The target is peptide methionine sulfoxide reductase MsrA from a Chloroflexota bacterium.

Target sequence: MNSAINKLATFAAGCFWGAEESYRTLKGVFSTRVGYMGGRINNPTDHDLHHGGFAEVVEVTYDPAQISYEQLLDVFWHSHNPTISNPGGLERSAIFFHDAEQKAAIEKSKGIVQANFQKAIATEIEPATQFHLADEHHQQYLYKHGLATCEVK

Starting minibinder: DRLEERIARLRRRIYRKIRKIIRVMKALRSTDDPEEKRAAIRYIRQLIRELMEVDEELREARREMRRRRR

Computed backbone of the complex, before any changes:
């Protein structure tokens, strides 16, 4: 492990405005960015981002000494309804892993949390691909619009 | 959790969701960026779906409370 370098985690948990706010203020999270991942087009146009199989994602930069990937997964499972199947949909539930350790942690946590849901978890588990940054007005949207301080997570 | 406490928590969740929907609708009306409008509409749809799920849980909890009073 390179302790001098922050790590990345990438989550698709519905609309990325809400997903970002679930992580933005956590101790050990240095920054968040919202964007798109999971499509097959390398230089997507705006049309491609909305119609090319991309998912809205939050990219989380975190310090593994302060917050574990497993703690970020706990936030993921409890911040949206992961039993809604929406294959190829922009607002689908998905986790994009950046290495094999993340993949293993995802699968283990999914198996444990399934007991909390009556329906089967539909979350897609895929390798991370190119992150396509969303326009600046999408970044920290709930915070910028005064919507973050009115809701207890 | 006692049933009455569960009902109270569900009602608070509904209230918070409604407030958030109203506030996002206000943001929707104050932007002229077509892409931001589309994103707001999608987020509102998500919030409404979540609200309906909580409402169903509340209805079920209230049915259970009525059964206990027989």
């Amino acid at each position: 492990m390179n302790s001098a370098i922050n790590k990345l985690a990438t989550f698709a948990a519905g609309c990325f405005w809400g997903a970002e706010e679930s992580y933005r203020t956590l101790k050990g999270v240095f920054s968040t960015r919202v964007g798109y991942m999971g499509g097959r087009i390398n230089n997507p146009t705006d049309h491609d981002l909305h119609h090319g199989g991309f998912a809205e994602v939050v990219e989380v930069t975190y310090d593994p000494a302060q917050i574990s990937y497993e703690q970020l997964l706990d936030v993921f499972w409890h911040s949206h309804n992961p039993t809604i199947s929406n294959p190829g949909g922009l607002e689908r539930s998905a986790i994009f892993f950046h290495d094999a350790e993340q993949k293993a942690a995802i699968e283990k946590s999914k198996g444990i949390v399934q007991a909390n849901f009556q329906k089967a978890i539909a979350t897609e588990i895929e390798p991370a691909t190119q992150f396509h940054l969303a326009d600046e007005h999408h970044q920290q949207y709930l915070y910028k619009h005064g919507l973050a301080t009115c809701e207890v997570k | 959790d006692r049933l009455e406490e569960r009902i109270a928590r569900l009602r608070r969740r509904i209230y918070r969701k409604i407030r958030k929907i109203i506030r996002v609708m206000k943001a929707l009306r104050s932007t002229d960026d077509p892409e931001e409008k589309r994103a707001a509409i999608r987020y509102i749809r998500q919030l409404i779906r979540e609200l309906m799920e909580v409402d169903e849980e509340l209805r079920e909890a209230r049915r259970e409370m009525r059964r206990r009073r027989r």

All structures and binding outcomes here are predicted rather than measured.

## Mutant 1

Three swaps are made in the starting binder: E to D at position 35, Y to P at 43 and Q to G at 46. Predicted affinity falls sharply, and no reliable bound structure emerges.

All three lie in helix 2. Originally, E35 hydrogen-bonds to target H137 and H138, Y43 rests against target C15, W17, G18 and L142, and Q46 hydrogen-bonds to the target's C15 backbone. Proline and glycine both destabilize helices, so the swaps may cost structure as well as contacts. The starting design remains the running best.

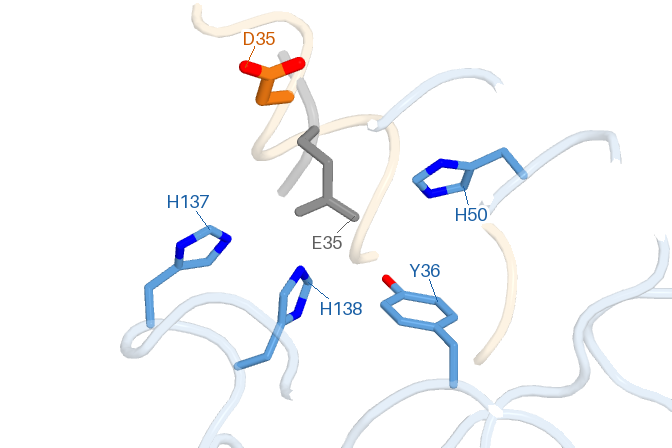
E to D at position 35, overlaid on the earlier pose, with the old side chain gray, the new one orange and target Y36, H50, H137 and H138 blue. Here and below, any dashes link polar atoms that lie close in one sampled model; the discussion ignores those that don't recur across predictions.

## Mutant 2

With D to M at position 33, the binder is predicted to outperform the running best. In this loop, aspartate only grazes target H137, whereas methionine lies against it. The flexible, nonpolar chain seems to suit the histidine ring, even though binder E35 loses its hydrogen bond to that residue. M33 is carried forward.

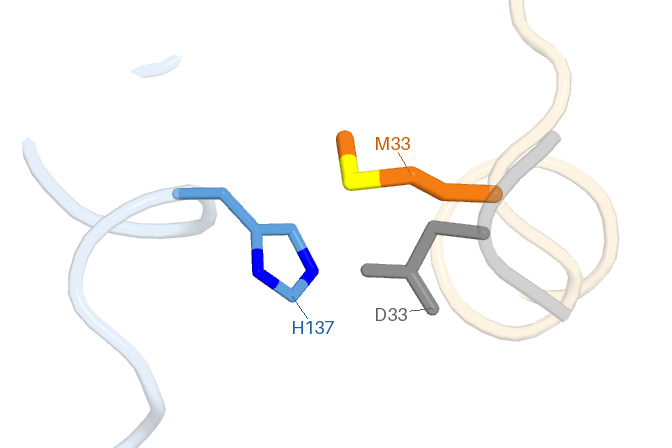
D to M at position 33, beside target H137.

## Mutant 3

Together, A to L at position 27, A to H at 39 and Q to E at 46 are beneficial for predicted binding.

In helix 1, A27 hardly reaches target Y141, while leucine meets both Y141 and H145. In helix 2, A39 contacts only target W17; histidine adds F16, H138 and a hydrogen bond to E56. Binder E46 keeps the bond to the target's C15 backbone, despite the like charge of target E91 nearby, and binder E35 regains its bond to target H137. Filling space beside the alanines plausibly helps, though no swap is tested alone. All three are kept.

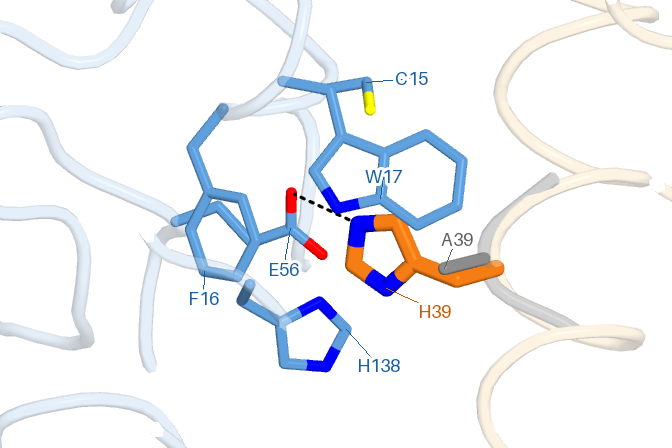
A to H at position 39, among target F16, W17, E56 and H138.

## Mutant 4

The predicted outcome of R to H at position 23 is essentially no change. Arginine in helix 1 touches target L147 and hydrogen-bonds to the G146 backbone. Histidine keeps only the L147 contact, suggesting that the bond adds little. R23 stays.

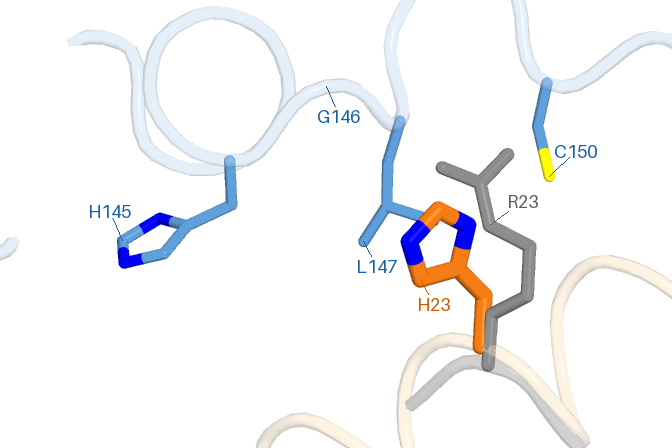
R to H at position 23, near target G146 and L147.

## Mutant 5

For R to W at position 16, computed affinity stays level with the running best. This helix 1 residue trades contact with target E151 for contact with C150, apparently an even exchange. The swap is not kept.

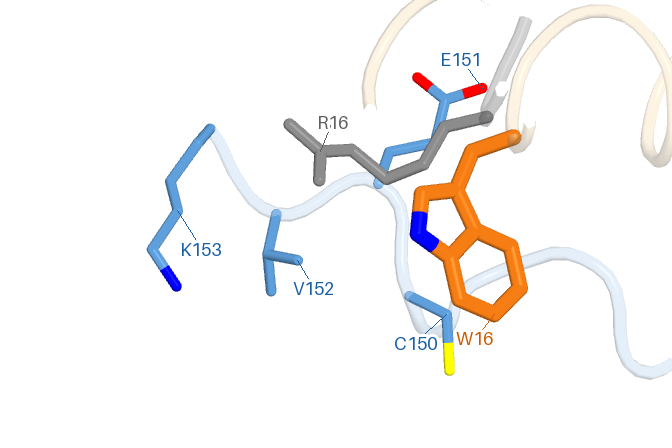
R to W at position 16, near target C150 and E151.

## Mutant 6

Given R to E at position 16, the modelled binder performs like the running best. Arginine leans on target E151, while glutamate merely brushes C150, E151 and V152. Tolerance of a reversed charge suggests a peripheral site. Arginine is retained.

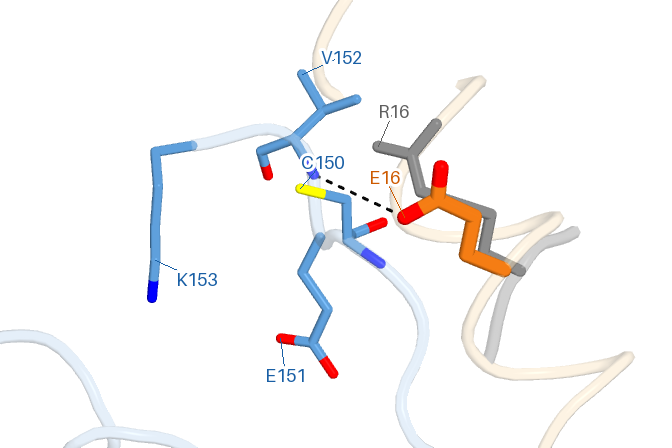
R to E at position 16, with target C150 through K153.

## Mutant 7

For predicted binding, R to G at position 23 with E to G at 35 is neutral. Position 23 loses its bond to target G146 and most of its contact with L147, and position 35 loses its bonds to target H137 and H138. These bonds appear dispensable, perhaps because water serves equally well as a partner. The pair is set aside.

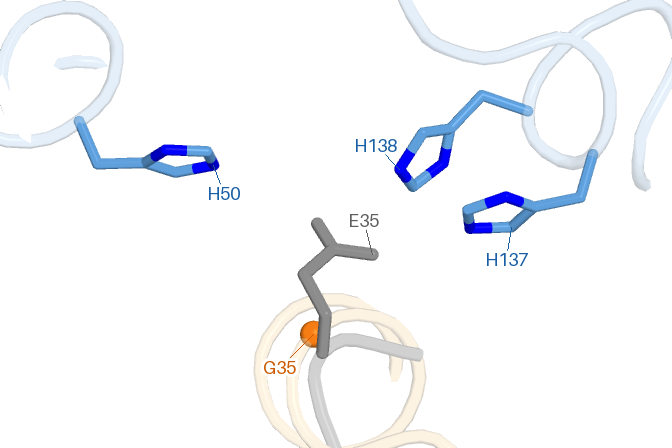
E to G at position 35, near target H50, H137 and H138.

## Mutant 8

The swap R to Y at position 19 brings no real change in predicted engagement. Neither side chain makes lasting contact with the target from this spot on helix 1, and the running best stands.

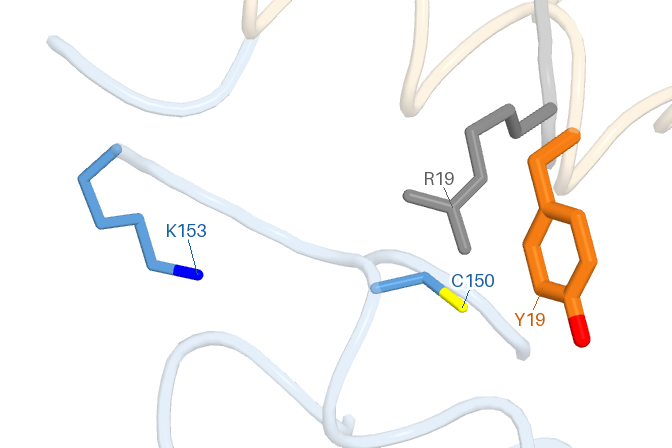
R to Y at position 19, with target C150 and K153.

## Mutant 9

With R to L at position 19 and E to M at 36, expected affinity holds level. Position 19 remains out of contact. In helix 2, E36 touches target W17 and Y141 and hydrogen-bonds to the latter. Methionine gives up that bond but also reaches target H137 and H138, while binder E35 loses its bond to H137. Gains and losses may cancel, and neither swap is kept.

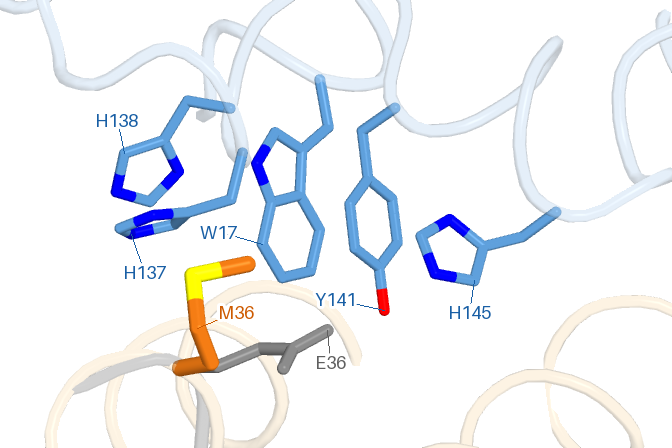
E to M at position 36, among target W17, H137, H138 and Y141.

## Mutant 10

Carrying R to M at position 19, R to Y at 42 and Y to K at 43, the binder is predicted to underperform the running best by far. It cannot be placed on the target with confidence.

In helix 2, R42 normally forms salt bridges with target E56 and E91, which tyrosine cannot do. Lysine at 43 puts a charge where a ring meets target W17 and L142. Either could explain the loss, and the mutant is dropped.

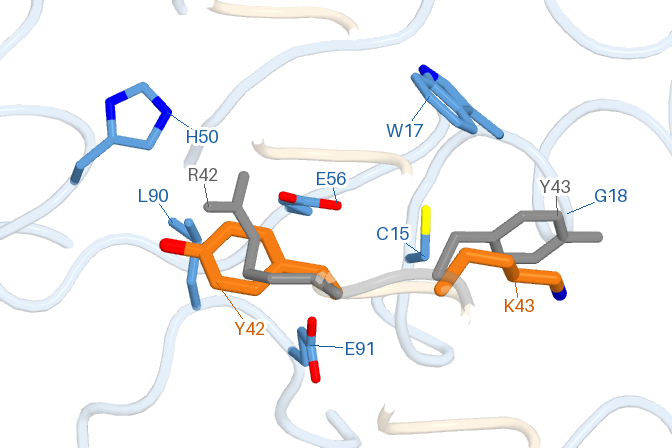
R to Y at position 42 and Y to K at 43, near target W17, E56 and E91.

## Mutant 11

Combining E to H at position 35 with E to I at 46 is strongly detrimental to modelled binding. Histidine loses the bonds to target H137 and H138 and only skims H50. Isoleucine still touches target G14 and C15, and meets E91, but its side chain cannot hydrogen-bond to the C15 backbone. Covering a backbone group without pairing it may be costly, though the two effects are not separated. Both swaps are discarded.

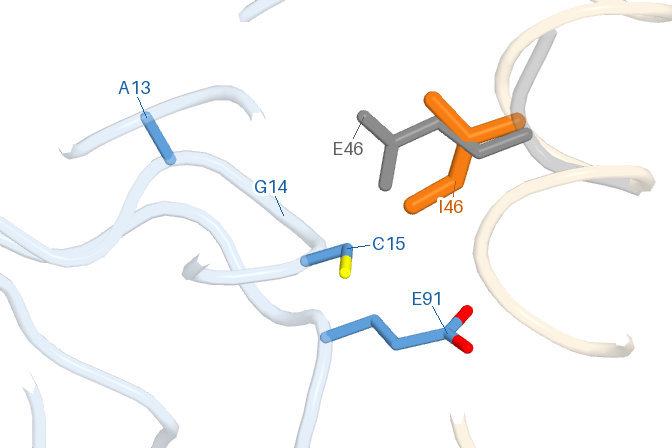
E to I at position 46, beside target G14, C15 and E91.

## Mutant 12

The outcome of E to Y at position 35 is a loss in predicted engagement. Tyrosine rests on target H138, replacing hydrogen bonds to H137 and H138. Since glycine sheds those bonds without evident cost in mutant 7, the ring's bulk is the likelier problem. E35 stays.

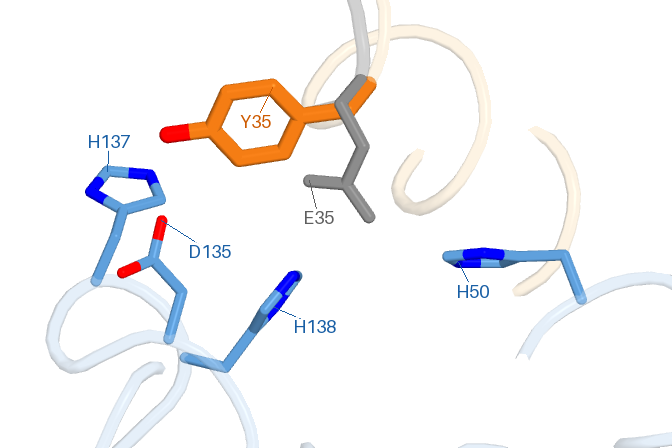
E to Y at position 35, near target H50, D135, H137 and H138.

## Mutant 13

For R to Q at position 19, E to Q at 35 and R to K at 42, computed affinity falls. Position 19 still has no stable partner. Q35 bonds to target D46 instead of H137 and H138, and K42 keeps the salt bridge to target E56 but not to E91. Arginine's broad charged group may span the two acids better, although position 35 could also contribute. None is adopted.

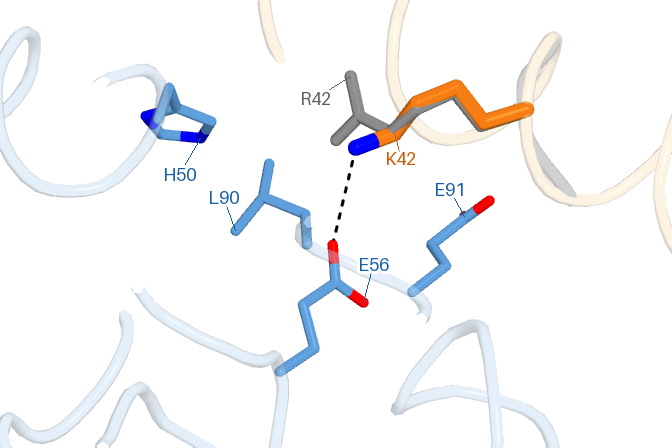
R to K at position 42, with target E56 and E91.

## Mutant 14

With R to E at position 19, Y to Q at 43 and E to Q at 53, the modelled binder falls far short of the running best. No dependable complex is obtained. Binder E53, in helix 2, ordinarily hydrogen-bonds to target N81, as glutamine could in principle. Removing the Y43 ring from target W17 and L142 is therefore the more plausible cause, though unproven. The running best is unchanged.

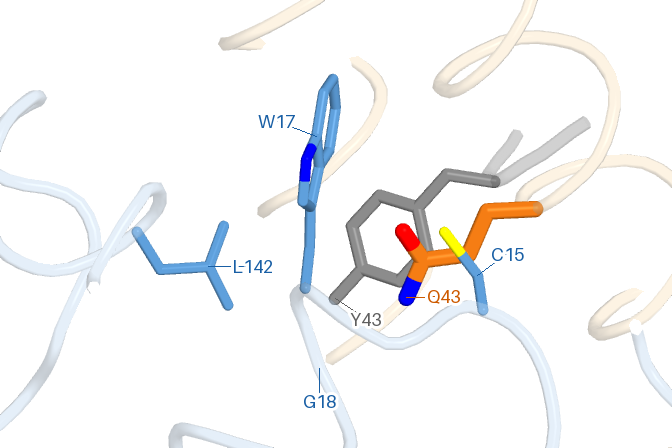
Y to Q at position 43, among target C15, W17, G18 and L142.

## Mutant 15

For expected binding, K to F at position 20 with H to M at 39 is neutral. In helix 1, phenylalanine exchanges a salt bridge to target E151 for added contact with L142 and L147. Methionine keeps target F16 and W17 and gains C15, but loses H138 and the bond to E56. Nonpolar contact may compensate for the polar losses. Neither swap is retained.

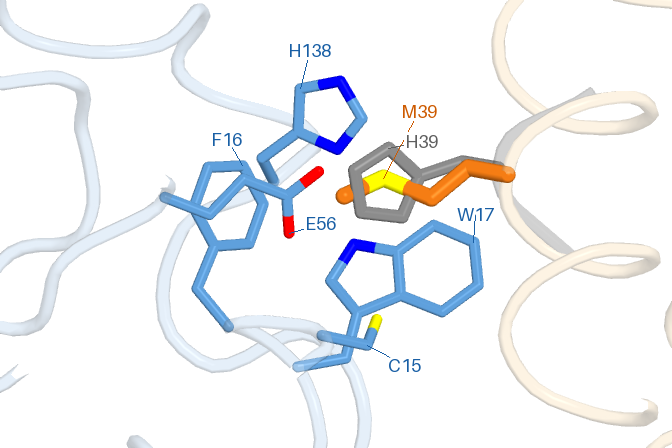
H to M at position 39, near target C15, F16, W17 and E56.

## Mutant 16

The predicted result of R to G at position 23 with H to Q at 39 is an improvement. Glycine loses the bond to target G146 and scarcely reaches L147. Glutamine preserves the bond to target E56 and the contacts with W17 and H138, while touching C15 in place of F16.

A slimmer polar side chain may fit better here. G23 also appears in the neutral mutant 7, which hints that Q39 matters more, but neither swap is isolated. Both enter the running best.

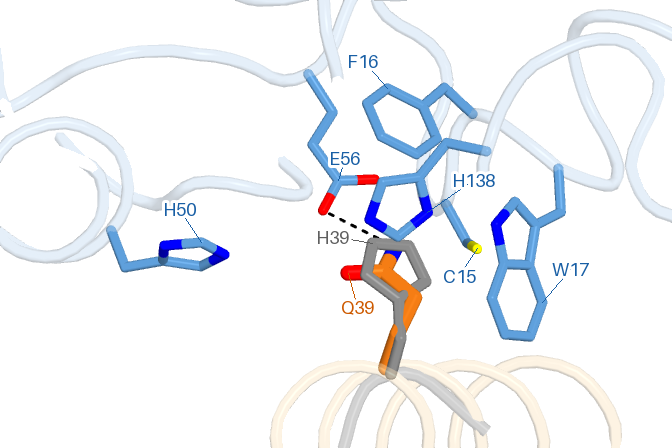
H to Q at position 39, among target C15, W17, E56 and H138.

## Mutant 17

After S to E at position 30, predicted affinity stays about level. This helix 1 position has no persistent target contact with either residue, and serine remains.

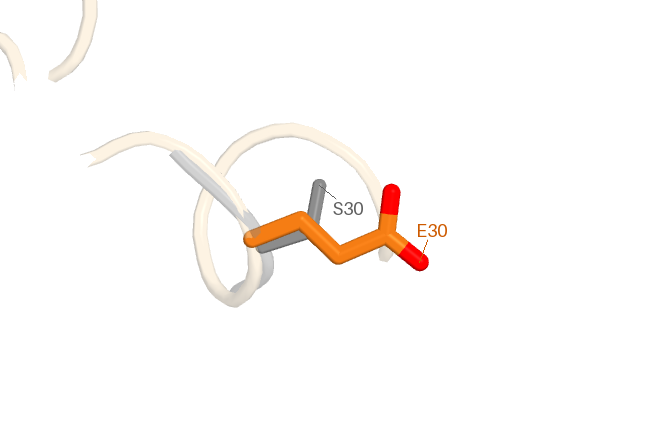
S to E at position 30, with no target residue near enough to draw.

## Mutant 18

With R to M at position 16, L to Y at 27 and Q to W at 39, the binder is expected to perform far below the running best. Its placement becomes uncertain. R16 only grazes target E151 beforehand, but L27 already meets target Y141 and H145, and Q39 sits among target C15, W17, E56 and H138. Larger rings could crowd either site. The swaps are rejected.

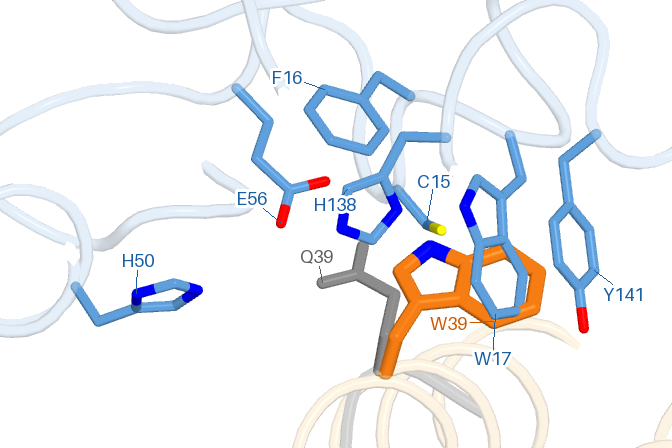
Q to W at position 39, overlaid on the earlier pose near target W17, E56 and H138.

## Mutant 19

Pairing E to I at position 36 with Q to W at 39 is highly detrimental to predicted binding, and again no convincing complex forms. Isoleucine cannot reproduce the hydrogen bond to target Y141, and tryptophan may not fit glutamine's place beside target E56. W39 is shared with mutant 18, which supports crowding as the cause without proving it. Neither swap is kept.

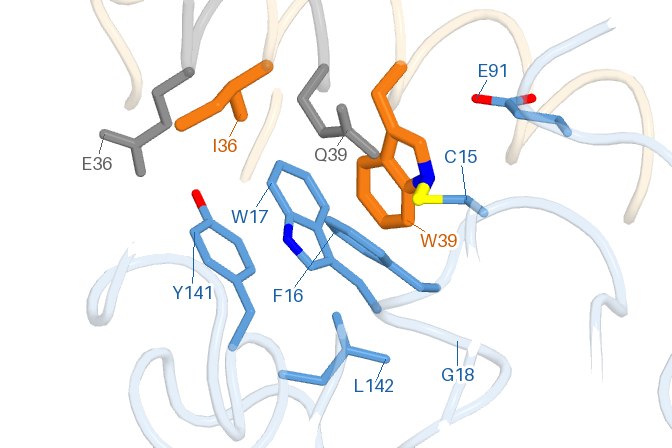
Q to W at position 39 and E to I at 36, near target F16, W17 and Y141.

## What the target favors

The best design overall is mutant 16, predicted to bind far better than the start. It carries R to G at position 23, A to L at 27, D to M at 33, A to Q at 39 and Q to E at 46.

Final sequence: DRLEERIARLRRRIYRKIRKIIGVMKLLRSTDMPEEKRQAIRYIRELIRELMEVDEELREARREMRRRRR

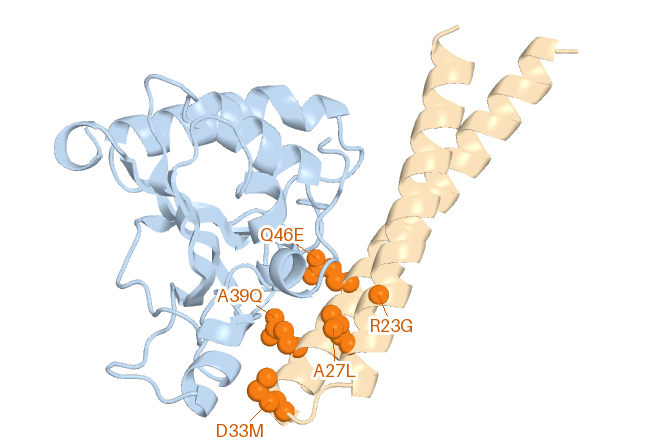
The final complex, with the target pale blue, the binder pale orange and side chains that differ from the start as orange spheres.

The predictions favor an interface carried by binder helix 2 around target C15 and W17. They point to an aromatic ring at binder position 43, arginine at 42 to bridge target E56 and E91, and a hydrogen-bonding side chain at 46 for the target's C15 backbone. Position 39 suits a medium-sized residue, with glutamine in the best design. Binder E36, A40 and E53 complete this face, while nonpolar L27 and M33 extend it toward target Y141, H145 and H137. Most of these preferences are inferred from combined swaps.

Binder positions 16, 19, 20, 23 and 30 appear tolerant of change. The predictions argue against a bulky ring at 35, tryptophan at 39, replacing R42 or Y43, and helix-breaking residues in the middle of the binding face.